# A nanobody against an Rrf2 family transcriptional regulator

The surface covered by this nanobody joined two distant stretches of its target, an Rrf2 family transcriptional regulator from Flammeovirgaceae. Helices and a loop near the N terminus formed one part, and the C-terminal helix and tail formed the other. Both mixed hydrophobic and charged side chains. All structures and binding effects described here were computed, and none was measured.

Target sequence: MKSSKFIVATHLMTILALNQGKKVTSAEIAWSINTNPVLVRKLISLLKKRNLVVSEVGADGGNKLAKKAFEITLLDIYNAIESGAVFQKPYGKINIECVIARNIMPVLDHHFNKAQLAMLGELSKTSLQTVSLEIIQSEKLKMR

Starting nanobody: EVQLVESGGGLVQAGGSLRLSCVASGIISNGTLMAWYRQPPGNERDWVATILYRYLEYADSVKGRFTVSRDNAKNTLYLQMNSLEPEDTATYYCWDSFRKIWGQGTLVTVSS

Predicted complex (target, then binder):
């Protein structure tokens, strides 16, 4: 099952990118995303483990990117937030007497792995800086 | 309804400076993309500068001479224009991307 965590984490990372190295509090981030600060702090913890975000505690604390936005890809964010295969495996024991049952997962694994690698390959081509600039460009095209 | 009101325009000699203000009648936030545009006489509106959070972007023709900033406590966007040239003569407009509104404009005339 796909969750919104990847999109929310990307939104979080874009806020940090657009703040140009200035620290941003979890409350400010939560306001922008319209979510609670507890979820924001959980996502920050995951991003810190992958060296994408650094944080300081205290009254002057906050969050910022650990590297420059052009050095961070959508794949980096995906790997920090999502785990496991895109396609879920069936639960339970396999009926080994059935030829289909004992062979379907090995056969599908090849095709699923190929599809997942293609998706991950595409995510690796887009930097956080690109996403940030595209958001700005999208707003600039809305003249009324 | 929120309105934007620009001010600070006027006549200035080349090499001079002006500071334009754009006051919003409602709250503006760091997450709102605000911009300055200008319309030279007889021409289309040209983009000048953008601000979103602390991201600042400038047209090549004004980079190094103009600085955009905002004061959210005053709901005001600023454009500091230094080293003005006759080519900077235009009506300057501020833009609020969220509300998709323009101000009425303020005329800047730079004499040679």

Residues are numbered sequentially along each chain, without an antibody numbering scheme. At the start, binder L52 through Y55 in CDR2 lay around target L18 and N19. Binder L33, Y37, E57, W95 and S97 met the target's C-terminal region. Each mutant was made from, and compared with, the best design so far, called the template.

## S29->R

S29->R in CDR1 was predicted to boost binding. Serine had only grazed target W31, whereas arginine lay against it. A long side chain with a flat, cationic tip suits an indole ring, so a cation–π interaction may have contributed. This mutant became the template.

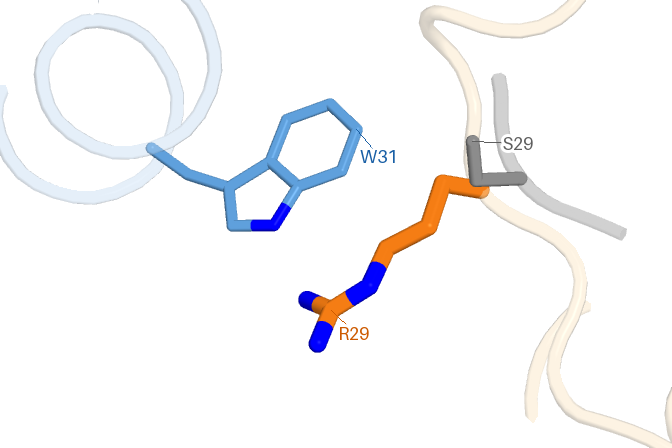
S29->R beside target W31, with the old side chain in gray, the new one in orange and the target in blue. Dashes in these pictures mark polar contacts in a single prediction; only those that persist from model to model count as bonds in the text.

## L33->P + E57->P

The predicted effect of L33->P + E57->P was negative. In CDR1, proline kept leucine's contact with target E139 and added M143, but in CDR2, losing E57 removed a salt bridge to target K140. The binder shifted: its N30 reached target E28, while its Y37 left M143 and its Y55 lost packing with L18 and L133. The missing charge or proline's backbone constraints could have been responsible. Neither replacement was kept.

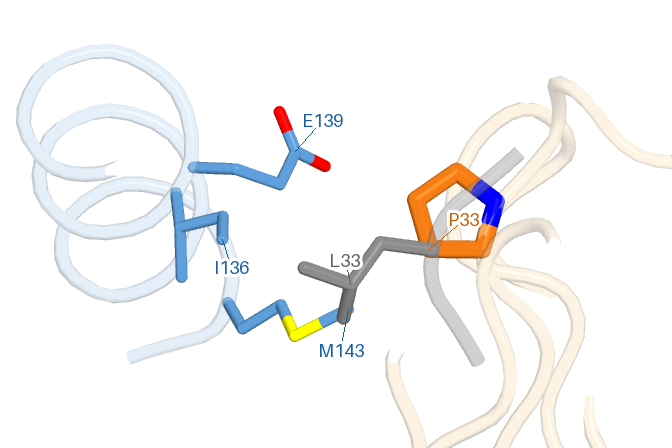
L33->P with target I136, E139 and M143.

## R29->Y

R29->Y was predicted to diminish binding, and arginine stayed. Both side chains rested on target W31, so contact alone did not explain the difference. Arginine's charge or flexibility may have suited the indole better than a neutral, rigid ring did.

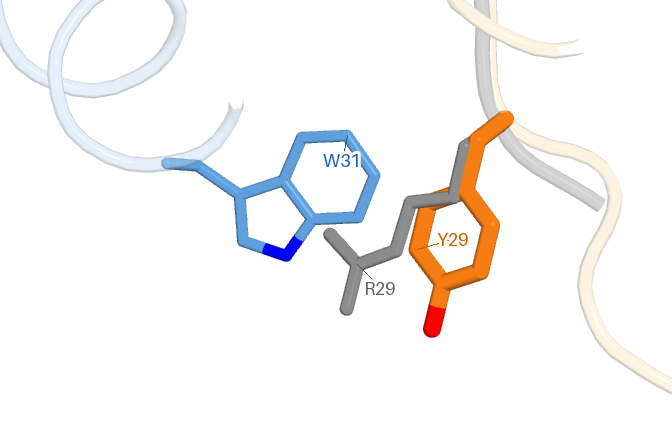
R29->Y beside target W31.

## L33->I + L52->F

The L33->I + L52->F mutant was predicted to bind far worse and was discarded. In the template, binder L33 touched target E139 and binder L52 touched L18, but the mutant could not be placed reliably on the target. Both replacements preserved hydrophobicity while altering shape, through earlier branching at 33 and greater bulk at 52. Either might have spoiled the fit.

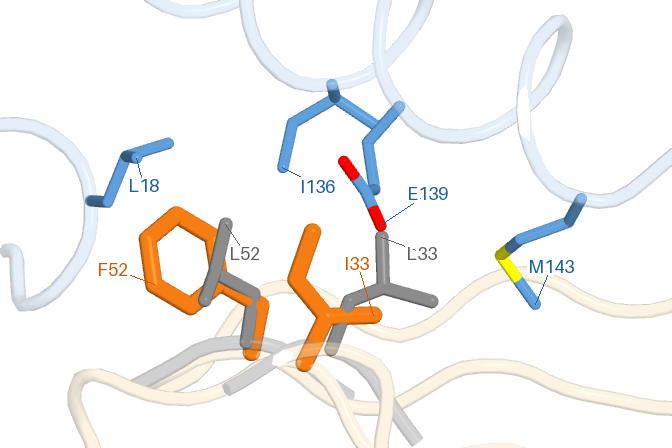
L33->I + L52->F with target L18, I136, E139 and M143.

## Y53->L

On its own, Y53->L in CDR2 was predicted to be very harmful. Tyrosine had covered target I15, L18 and N19, and with leucine no dependable binding arrangement emerged. This patch apparently needed more than hydrophobicity, perhaps the breadth and reach of an aromatic ring. The template kept tyrosine.

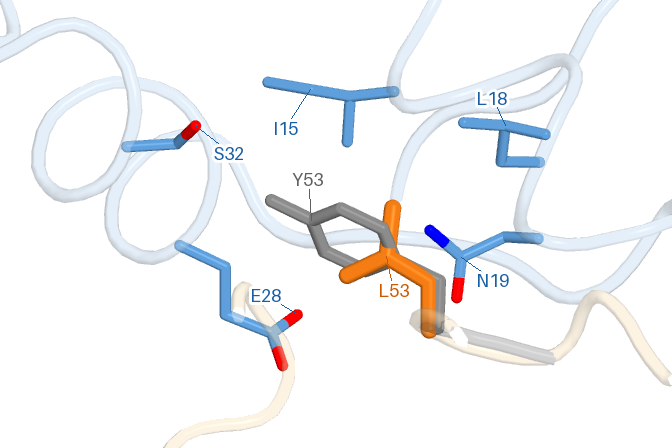
Y53->L with target I15, L18, N19, E28 and S32.

## Y55->K

Y55->K in CDR2 was predicted to be harmless, with no clear gain, so the template stood. Lysine preserved the main-chain hydrogen bond to target L18 and the packing against L18 and I136. Contact with target L133 disappeared, while binder Y53 gained a hydrogen bond to E28. The tolerance probably arose because a backbone bond needs no particular side chain, and lysine's hydrocarbon stem could partly stand in for the ring.

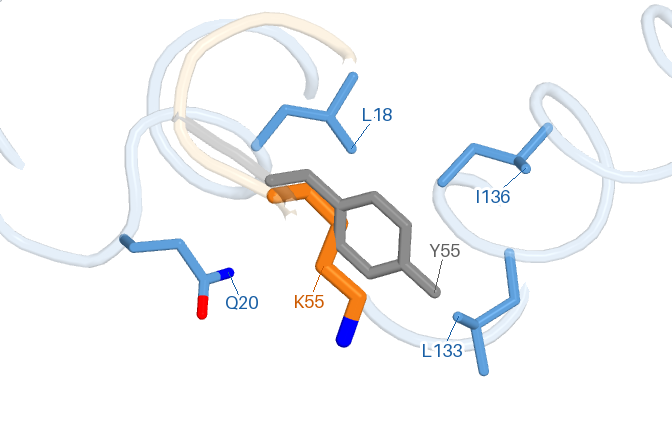
Y55->K with target L18, Q20, L133 and I136.

## Y53->W + K100->Q

With Y53->W + K100->Q, the nanobody was predicted to bind better. Tryptophan retained tyrosine's contacts with target I15, L18 and N19 and extended to E28 and S32. In CDR3, lysine had brushed target K142; glutamine lightly touched K142, M143 and R144, and binder W102 settled against M143. Wider aromatic coverage and one less positive charge near a basic tail were both plausible benefits, though their shares could not be separated. Both replacements entered the template.

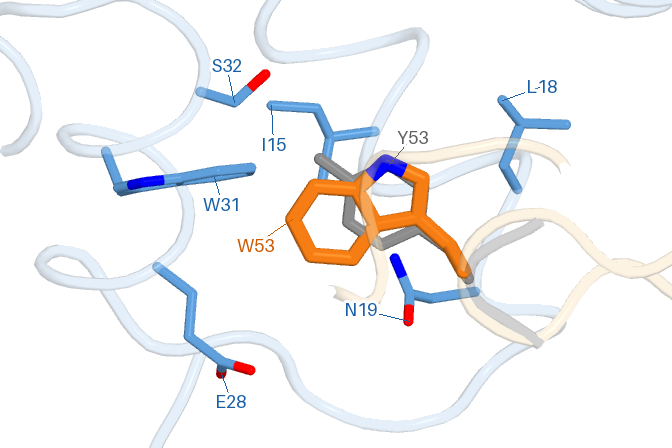
Y53->W with target I15, L18, N19, E28, W31 and S32.

## Y55->H + S97->N

Y55->H + S97->N had a positive predicted effect and gave the next template. Histidine held the backbone bond to target L18 and the packing on L18 and I136, giving up L133. In CDR3, serine had already hydrogen-bonded to target E139. Asparagine bonded to both its side chain and its backbone, and also lay against K142 and M143.

Contacts around the target's tail rearranged: binder L33 gained M143, Y37 and W102 gained R144, and W95 and W102 left M143. Binder L52 also lost target L18. The amide's richer bonding offered a reasonable explanation for the gain, but asparagine was not tested apart from histidine.

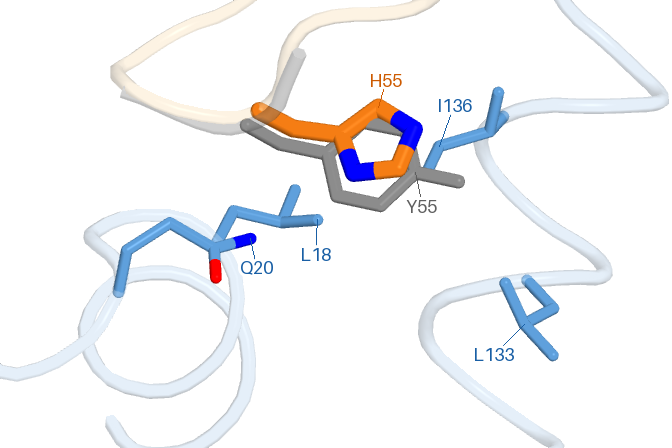
Y55->H with target L18, Q20, L133 and I136.

## R29->S

The reversion R29->S was predicted to diminish binding and was not adopted. Serine did contact target W31 in this setting, as arginine had. Since both serine and tyrosine fell short, the advantage seemed to lie in placing a long, cationic group against the ring.

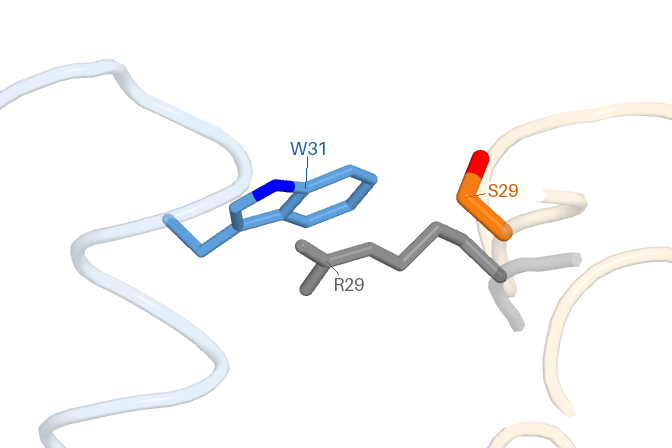
R29->S beside target W31.

## R54->Q + N97->V

For R54->Q + N97->V, the predicted effect was strongly negative. In CDR2, glutamine kept the backbone bond to target L18, bonded to N19 through its main chain, and added Q20 to arginine's contacts with N19 and K22. Valine, which has no polar side-chain atoms, lost both bonds to target E139 and touched only M143. Binder Q100 lost a hydrogen bond to the K142 backbone, and Y37 and W102 left R144, although W53 gained target V24. The losses clustered at the target's C terminus, casting suspicion on valine. The pair was dropped.

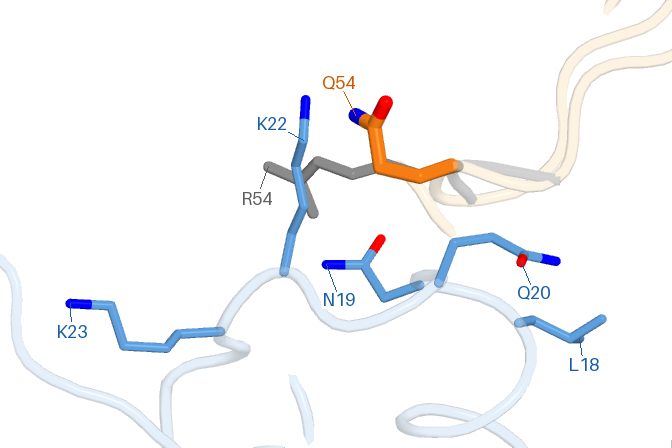
R54->Q with target L18, N19, Q20, K22 and K23.

## W53->M + W95->S

W53->M + W95->S was predicted to be severely harmful, leaving the template unchanged. Binder W53 had covered target I15, L18, N19 and S32, while W95 in CDR3 had supported R144. Without them, the modelled complex was too uncertain to interpret. Each part of the site lost a broad ring, and either loss might have sufficed.

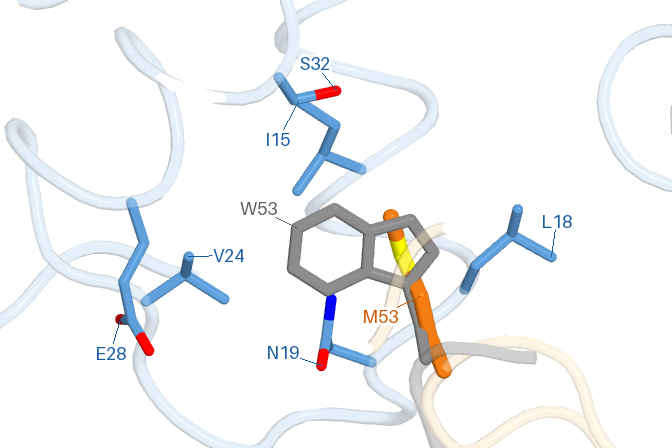
W53->M with target I15, L18, N19, V24, E28 and S32.

## W53->I + N97->I

The W53->I + N97->I mutant was predicted to bind much worse and was set aside. It yielded no credible docked structure. Isoleucine offered neither tryptophan's broad face for the target's I15 and L18 patch nor asparagine's hydrogen bonds to E139. Blame could not be assigned, but the result matched the poor showing of other nonaromatic residues at 53.

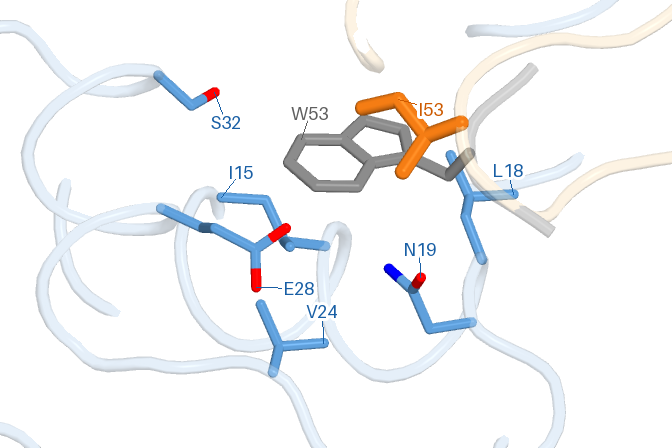
W53->I laid onto the template's pose, with target I15, L18, N19, V24, E28 and S32.

## L33->F + Q100->R

L33->F + Q100->R was predicted to diminish binding, and neither replacement was retained. Phenylalanine added target K140 to leucine's contacts with E139 and M143. Arginine preserved glutamine's bond to the target's K142 backbone but brought a positive charge close to R144. Binder L52 regained target L18, while N97 lost K142. Charge repulsion, or crowding by the larger ring, may have outweighed the added packing.

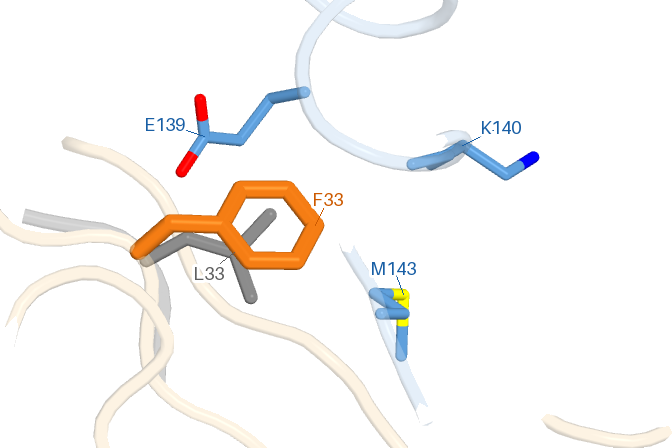
L33->F with target E139, K140 and M143.

## N30->S

N30->S in CDR1 left predicted binding essentially unchanged, and asparagine remained. It had formed a hydrogen bond to target E28, whereas serine made no lasting contact. That bond was evidently worth little, perhaps because water could satisfy the glutamate about as well.

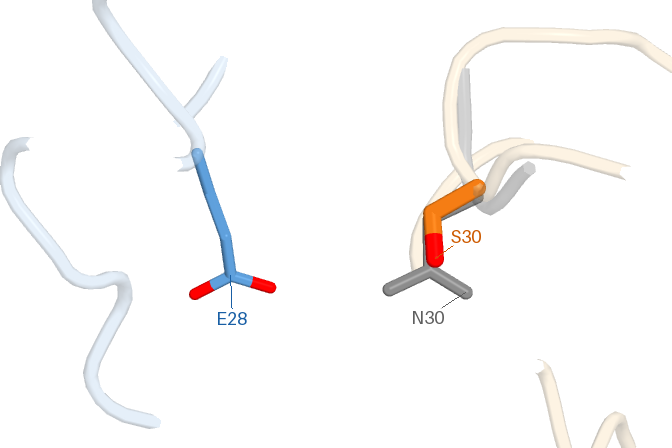
N30->S near target E28.

## T50->E + N97->G

The predicted effect of T50->E + N97->G was sharply negative, so the template was retained. In CDR2, threonine had skimmed target M143. Glutamate formed a salt bridge with target K140, but binder E57 lost its own, so the bridge merely changed hands. Glycine gave up asparagine's bonds and packing and scarcely met target E139.

Binder L52 gained target L18 and I136, and W95 gained M143, while L33 lost M143 and Y37 lost R144. The missing amide, competition between two acids for one lysine, or both could have accounted for the decline.

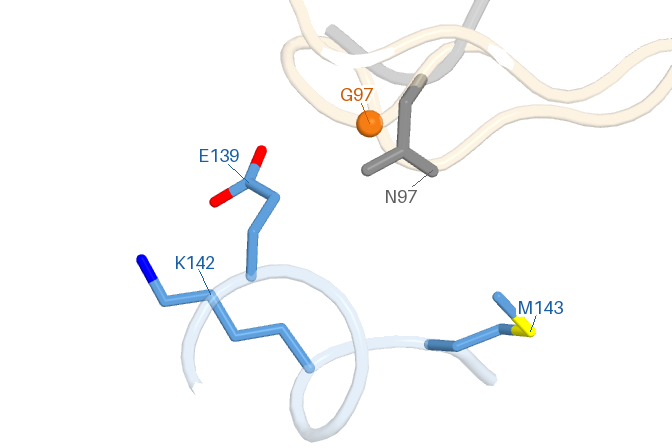
N97->G with target E139, K142 and M143.

## T50->L + R54->Q

T50->L + R54->Q was predicted to boost binding, and both replacements were kept. Where threonine had hardly reached target M143, leucine packed against both M143 and K140, a sensible match for their long hydrocarbon segments. Glutamine again bonded through its backbone to target L18 and N19 and touched N19, Q20 and K22. Binder L52 recovered target L18.

Removing arginine's charge near target K22 may also have helped, though neither replacement was tested alone. Glutamine's presence in an improved mutant strengthened the inference that valine had caused the decline with R54->Q + N97->V.

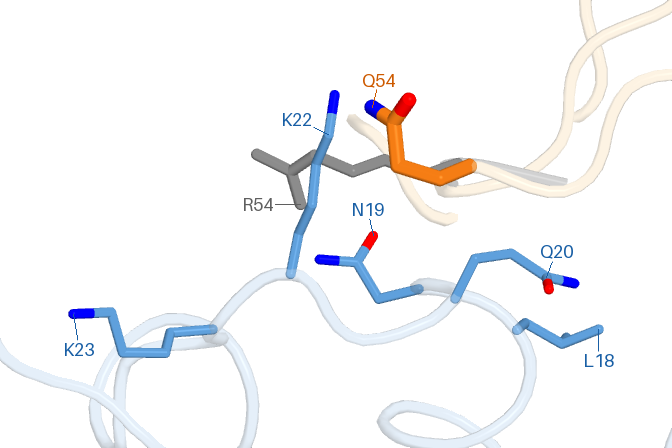
R54->Q with target L18, N19, Q20, K22 and K23.

## The resulting nanobody

The T50->L + R54->Q mutant was the best design overall. It had a confidently modelled interface and was predicted to bind far better than the starting nanobody. It carried S29->R + T50->L + Y53->W + R54->Q + Y55->H + S97->N + K100->Q.

Final sequence: EVQLVESGGGLVQAGGSLRLSCVASGIIRNGTLMAWYRQPPGNERDWVALILWQHLEYADSVKGRFTVSRDNAKNTLYLQMNSLEPEDTATYYCWDNFRQIWGQGTLVTVSS

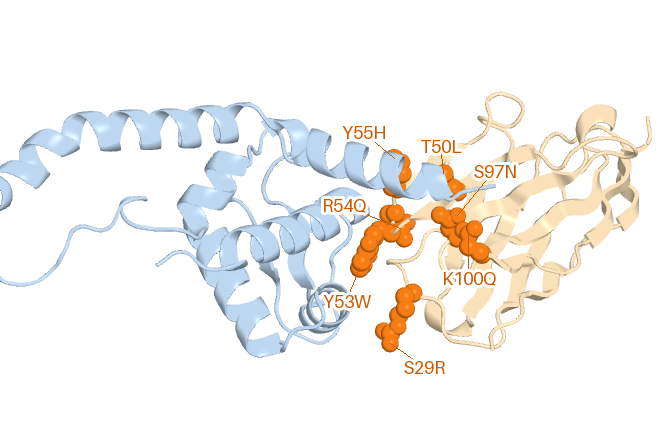
The final complex, with the target in pale blue, the binder in pale orange and side chains that differ from the start as orange spheres.

## What the predictions favored

On the target's N-terminal side, the predictions favored a large aromatic residue at binder position 53, covering I15, L18 and N19, and arginine at 29, against W31. Binder positions 54 and 55 held target L18 through their backbones and accepted more than one side chain. The hydrogen bond from binder N30 appeared dispensable.

On the C-terminal side, the best design used asparagine at 97 to bond with target E139, leucines at 33 and 50 around M143, and E57 opposite K140. Binder Y37, W95 and W102 surrounded target R144, and neutral Q100 bonded to the K142 backbone.

The clearest change to avoid was a nonaromatic residue at 53. Mutants with no polar side chain at 97, reshaped residues at 33 or 52, proline at 57, a second acid at 50, serine at 95 or arginine at 100 were also predicted to bind worse, although each of those warnings came from paired replacements.